# Nanobody mutations against a Thermoplasmata helix-turn-helix protein

The target is an HTH cro/C1-type domain-containing protein from Thermoplasmata.

Target sequence: MTFKTPCEKIVWNLLPAIRRELAISLINKQKLSQKEVAEKLGISEAAVSRYINGKRGGLGILKNEKVKNQIDKSAKKIINGNEEIVIKETCQVCKLLQTNEILIDIA

Starting nanobody, numbered sequentially: QVQLVESGGGPVEAGGSLRLSCAASGRTFYIDLMAWFRQAPGKEREFLSVLLWHFGPTSIADSVKGRFTMSRDPAKITVYLQMNGLKPEDTAVYYCAAMRLDEPVDPTDPSAYADWGQGTQVTVSS

The two are predicted to dock like this:
């Protein structure tokens, strides 16, 4: 698979946004603790706390219903998955954002 | 923590080519970005390229686009910087760096990277 130019320009902003939304779904819908989410997603507990307490806007990715549904599906798979599943599900969300042209050039 | 070891530097004549390697070890699942920087004497570190480690895509600085290419070998947990058409102004210490993206950051900013190699010297003679 090949990422196109838009993904190259914003991928470093997109990955934290995807992780933020996965973290929120894991806590709110799957009822994991912040510590459990940090371990599952491979991020610090401080980062999880900042995601949940909400001052940082995402890239607006939940405005798209397909992306919202994929986030929730991927969170469910991550609960019982290993590190490979976390990578796969993160990539699947990224691909969905690309196919819905959400990765428009923001530079 | 991740340990990074660069290799492949050395003297080269103008117009020549070198391939730098950066081998990663330790907690490599937690790497999101791997990047190459360089620092010439008396200058600030300059961003050259970055790669999204688990997925493969790269981005390269305009100043070296067309001459430098970044790639990876997942089996060896290694990234490469292929440098062609080398010029005396490419003389610098070349550094490999890695970070975990848990917040939006500027990947061209050296302060964003938590793990660094010790660097490898590239010297281009005219």

All structures and binding changes here are computed, not measured in the lab.

## Round 1: leucine 101 to phenylalanine, glutamate 103 to aspartate

In the binder's CDR3, Leu101 rests against target Trp12 and Pro16, while Glu103 forms a salt bridge with target Arg50. Predicted binding is essentially unchanged, so the starting design stays. Phe101 touches target Leu15 and Pro16 but loses a backbone hydrogen bond to target Arg19. Asp103 keeps the salt bridge.

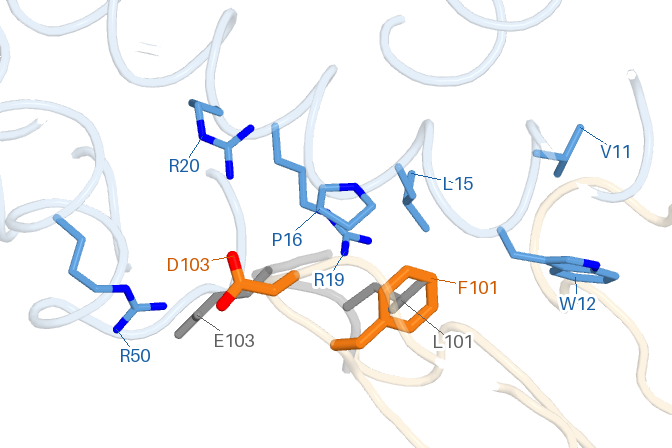
Leucine 101 to phenylalanine and glutamate 103 to aspartate near target Pro16 and Arg50, with old side chains gray, new ones orange and target residues blue. Only one of the repeated predictions is pictured each time, with dashes for its possible hydrogen bonds; the text counts only contacts that most of the models share.

## Round 2: leucine 52 to glycine

Leu52, in CDR2, only grazes target Val11 and Leu15. Computed binding goes up, and this becomes the best design so far. Gly52 makes no lasting contact, but binder Pro57 now reaches target Val11 and binder Phe29 reaches target Gly42. Removing the side chain probably lets the loops settle closer.

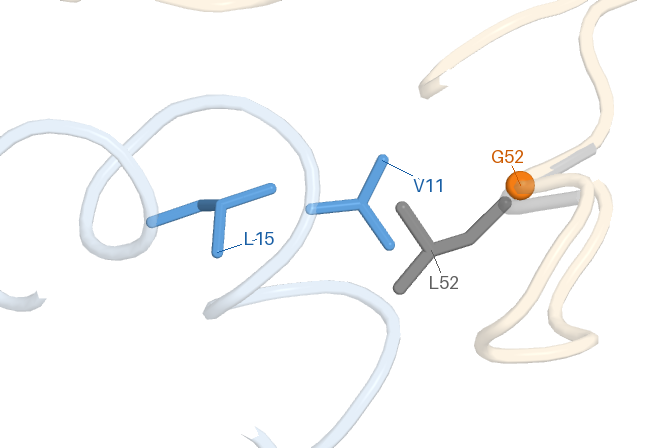
Leucine 52 to glycine, with target Val11 and Leu15.

## Round 3: arginine 100 to leucine, leucine 101 to phenylalanine

Binder Arg100 hydrogen-bonds to the backbone of target Leu41 and Gly42, despite lying near the like-charged target Arg19. Leu101 covers target Trp12, Leu15 and Pro16. The modelled interaction gets far weaker, and both mutations are dropped. No reliable pose emerges. Since Phe101 was tolerated in round 1, suspicion falls on Leu100, whose side chain cannot donate hydrogen bonds.

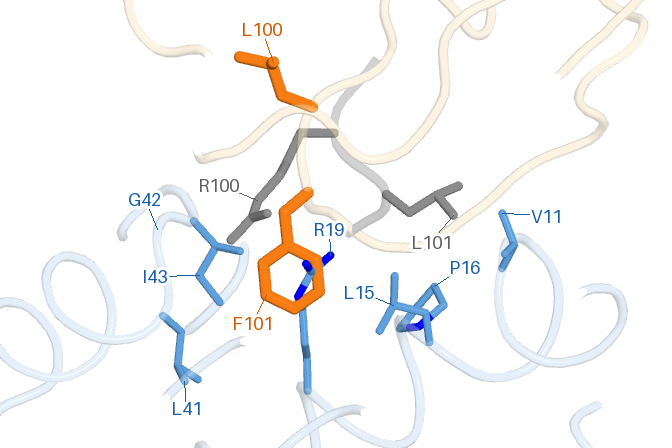
Arginine 100 to leucine and leucine 101 to phenylalanine, overlaid on the earlier pose near target Arg19, Leu41 and Gly42.

## Round 4: phenylalanine 55 to tryptophan

Phe55, in CDR2, lies against target Leu15, Ile87, Thr90 and Cys91. Computed binding holds about level, and Phe55 stays. Tryptophan keeps these contacts except Cys91, suggesting that this largely nonpolar patch accepts a bigger ring without rewarding it.

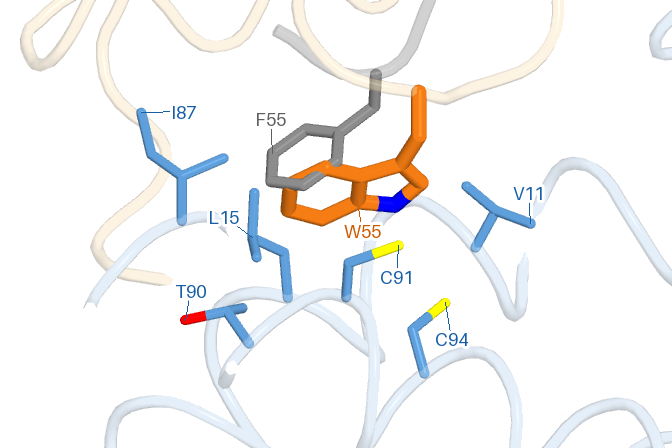
Phenylalanine 55 to tryptophan, with target Leu15, Ile87, Thr90 and Cys91.

## Round 5: phenylalanine 29 to glutamate, proline 107 to phenylalanine

Phe29, in CDR1, nestles among target Leu41, Gly42, Glu83, Val86 and Ile87. Pro107, in CDR3, touches target Trp12. Predicted binding is much weaker, and the pair is discarded. The binder cannot be placed with confidence. A carboxylate probably suits neither the greasy patch nor target Glu83, though replacing the rigid proline could also distort CDR3.

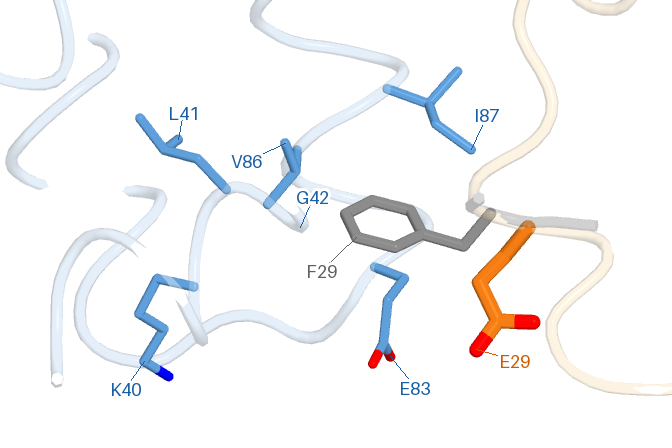
Phenylalanine 29 to glutamate, with target Leu41, Glu83, Val86 and Ile87.

## Round 6: aspartate 102 to asparagine

Asp102, in CDR3, touches target Ala47, pairs with target Arg50 and hydrogen-bonds through its backbone to target Tyr51. The mutation is predicted to impair binding and is not kept. Asn102 retains the backbone bond and touches target Ile43, but the salt bridge disappears. With size nearly unchanged, lost charge is the likely cause, even though binder Asp62 gains a salt bridge to target Lys4.

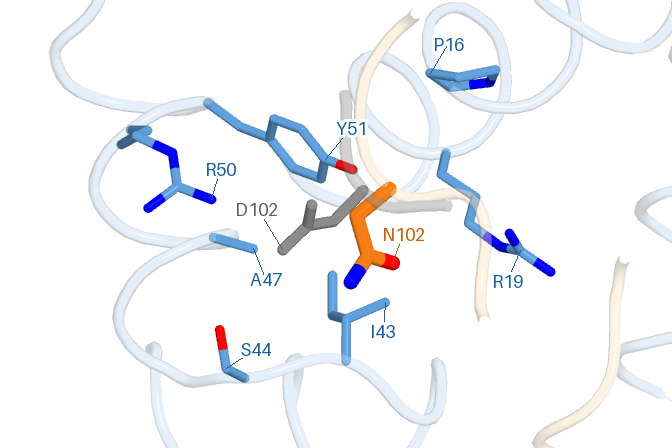
Aspartate 102 to asparagine, with target Ile43, Ala47, Arg50 and Tyr51.

## Round 7: arginine 27 to serine, proline 57 to lysine

Arg27, in CDR1, forms a salt bridge with target Glu83, and Pro57, in CDR2, sits on target Val11. Computed binding goes down, so neither mutation stays. Ser27 offers Glu83 only a hydrogen bond, Lys57 hardly reaches the target, and binder His54 and Phe55 shift toward target Cys91 and Cys94. Either the lost ion pair or the looser packing could be responsible.

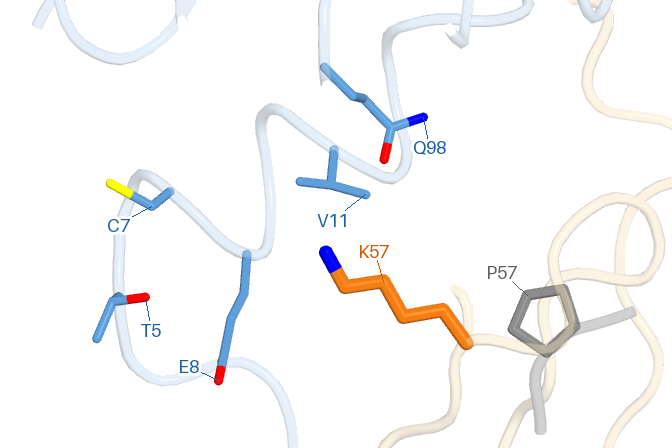
Proline 57 to lysine, with target Val11 and Gln98.

## Round 8: aspartate 32 to serine

Asp32, in CDR1, touches target Leu15 and makes a salt bridge with target Arg19. Predicted binding is far weaker, and aspartate stays. The variant has no dependable pose. Serine cannot balance the charge of Arg19, which may matter especially with binder Arg100 nearby.

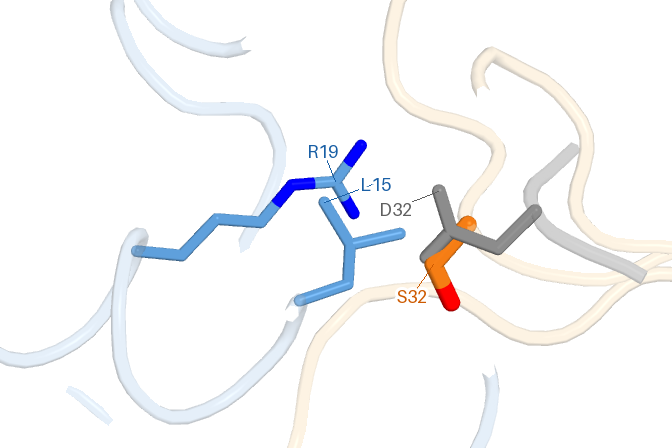
Aspartate 32 to serine, with target Leu15 and Arg19.

## Round 9: aspartate 32 to tyrosine

The same aspartate, partner of target Arg19, now gives way to an aromatic ring. The modelled interaction gets much weaker, and tyrosine is rejected. Again the pose is uncertain. Small and large neutral replacements both fare badly, which points to a need for the negative charge.

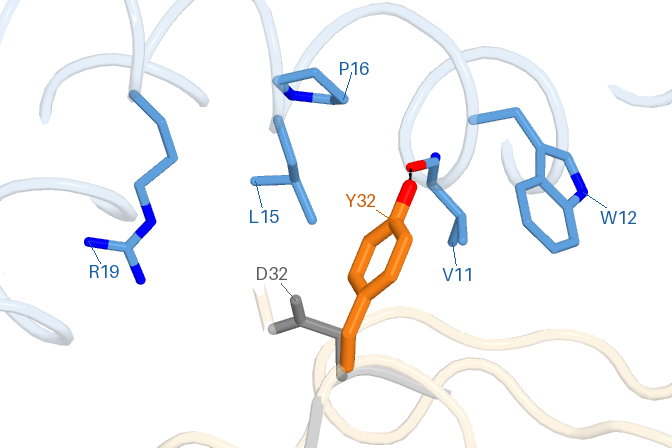
Aspartate 32 to tyrosine, with target Leu15, Pro16 and Arg19.

## Round 10: glycine 52 to aspartate

Binder Gly52 has no persistent target contact. Computed binding drops, so glycine remains. Asp52 just brushes target Val11, while binder Pro57 loses Val11 and binder Phe55 loses target Leu15 and Ile87. As with the original leucine, a side chain here seems to hinder its neighbors' packing.

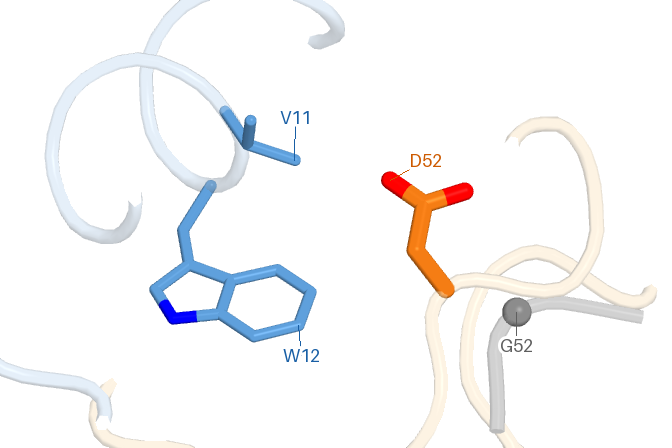
Glycine 52 to aspartate, with target Val11 and Trp12.

## Round 11: proline 57 to aspartate, alanine 114 to serine

Binder Pro57 rests on target Val11, whereas Ala114, in CDR3, has no regular contact. The pair is predicted to improve binding, giving a new best design so far. Asp57 lies against target Val11 and Trp12 and hydrogen-bonds to their backbone. Binder His54 and Phe55 leave target Ile87, touching target Cys91 and Cys94 respectively. Ser114 stays off the interface, making Asp57 the likelier contributor, though neither is tested alone.

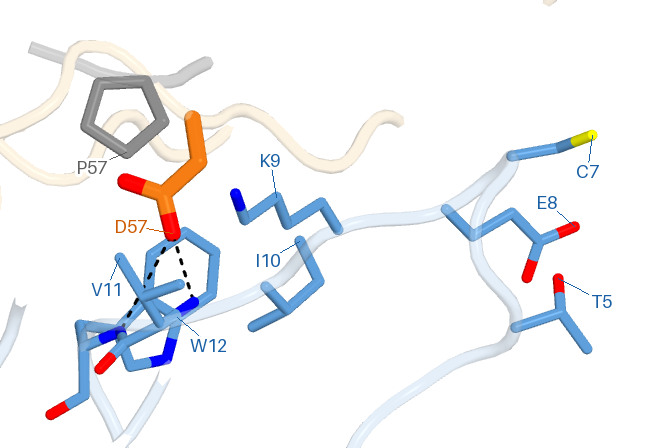
Proline 57 to aspartate, with target Val11 and Trp12.

## Round 12: leucine 33 to phenylalanine

Leu33, in CDR1, leans on target Trp12. Computed binding goes down sharply, and leucine stays. Phe33 touches both target Val11 and Trp12, but binder Val50 loses Trp12, and binder His54 and Phe55 lose target Cys91. Despite some new CDR3 contacts, the larger ring appears to wedge CDR2 out of place.

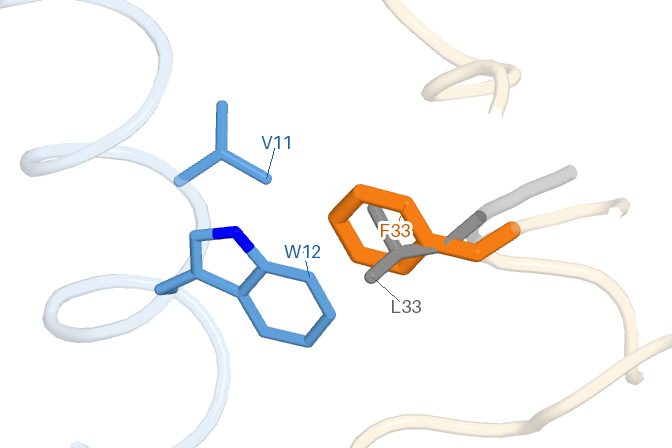
Leucine 33 to phenylalanine, with target Val11 and Trp12.

## Round 13: aspartate 57 to proline, glutamate 103 to tryptophan

Binder Asp57 bonds to the backbone of target Val11 and Trp12, and binder Glu103 pairs with target Arg50. Predicted binding is weaker, and both mutations are set aside. Pro57 touches Val11 without those bonds, while Trp103 lies against target Arg50 and Tyr51 with no salt bridge. Nonpolar contact seems a poor substitute, but the two effects cannot be separated.

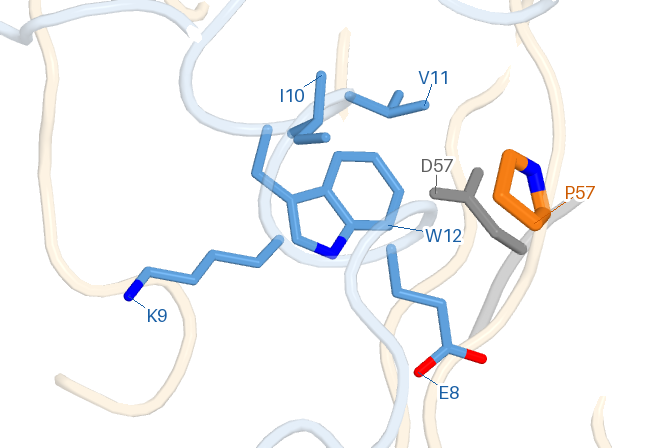
Aspartate 57 to proline, with target Val11 and Trp12.

## Round 14: glycine 52 to leucine

In the best design so far, binder Gly52 only skims target Trp12. Restoring leucine is predicted to impair binding severely, so glycine stays. Leu52 presses on target Val11 and Trp12, while binder Asp57 loses its hydrogen bonds to both. The added bulk probably keeps CDR2 from seating closely, consistent with rounds 2 and 10.

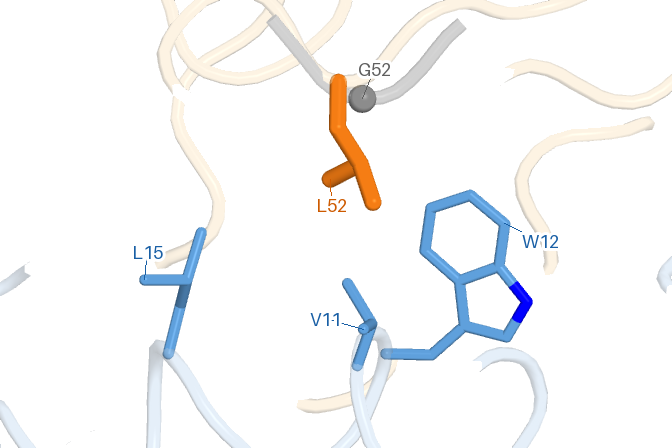
Glycine 52 to leucine, with target Val11, Trp12 and Leu15.

## Round 15: histidine 54 to threonine, arginine 100 to leucine

His54, in CDR2, touches target Cys91, and binder Arg100 bonds to the backbone of target Leu41 and Gly42. The modelled interaction gets far weaker, and neither mutation is kept. No trustworthy pose is found. Leu100 is shared with round 3, strengthening the suspicion that arginine matters here, though Thr54 may also contribute.

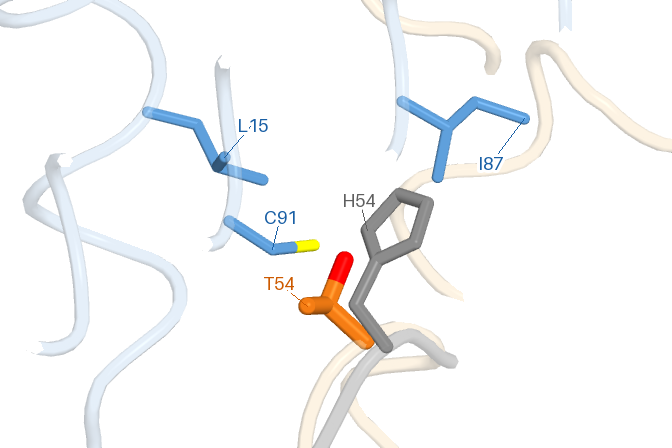
Histidine 54 to threonine, overlaid on the earlier pose near target Ile87 and Cys91.

## Round 16: leucine 101 to isoleucine, aspartate 102 to glutamate

Binder Leu101 touches target Trp12 and Pro16. Binder Asp102 lies against target Ile43 and Ala47, with no salt bridge in this model. Computed binding goes up, and both mutations are kept. Ile101 covers target Val11, Leu15 and Pro16. Glu102 pairs with target Arg50 and hydrogen-bonds to the side chain and backbone of target Ser44. Its longer reach, the new packing or both may explain the gain, which comes even though binder Asp57 loses its hydrogen bonds.

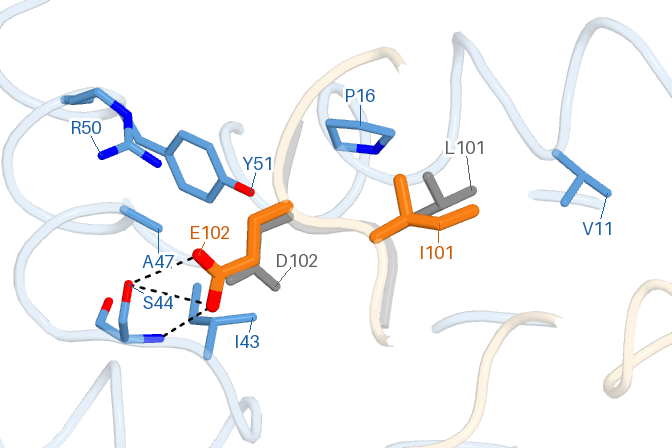
Leucine 101 to isoleucine and aspartate 102 to glutamate, with target Val11, Pro16, Ser44 and Arg50.

## The resulting design

The best design overall comes from round 16 and carries Gly52, Asp57, Ile101, Glu102 and Ser114. Its predicted binding is far stronger than the starting nanobody's, with moderate confidence in the interface.

Final sequence: QVQLVESGGGPVEAGGSLRLSCAASGRTFYIDLMAWFRQAPGKEREFLSVLGWHFGDTSIADSVKGRFTMSRDPAKITVYLQMNGLKPEDTAVYYCAAMRIEEPVDPTDPSAYSDWGQGTQVTVSS

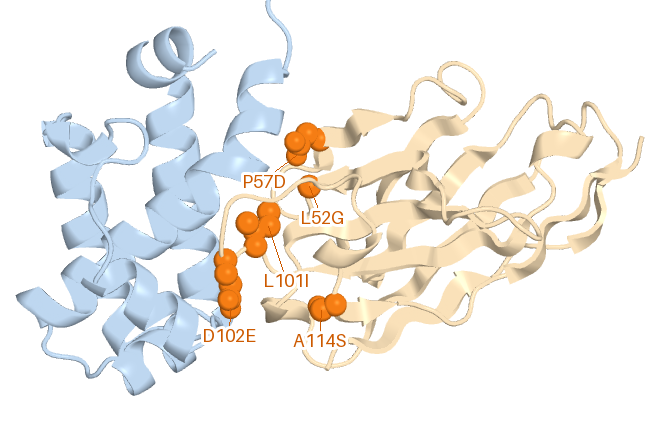
The final complex, with the target pale blue, the binder pale orange and side chains that differ from the start as orange spheres.

## What the predictions favor

The predictions favor acidic partners for the target's arginines: binder Asp32 for Arg19, and binder Glu102 and Glu103 for Arg50. Neutral replacements at 32 and 102 weaken computed binding. Binder Arg100, bonded to the backbone of target Leu41 and Gly42, and binder Arg27, paired with target Glu83, look worth keeping, although each is only changed alongside another residue.

The target's Val11, Trp12, Leu15 and Pro16 suit modest nonpolar side chains, supplied by binder Leu33, Val50, Ile101, Pro104 and Pro107. Aromatic rings cover the flanking patches, with binder Phe29 near target Val86 and Ile87, and binder His54 and Phe55 near target Cys91. Binder Asp57 arrives in a favorable pair, but its hydrogen bonds do not persist in the final model.

Above all, the predictions favor leaving room near target Val11 and Trp12. Keep glycine at binder position 52 and avoid a ring at 33, since added bulk there makes new contacts yet lowers predicted binding.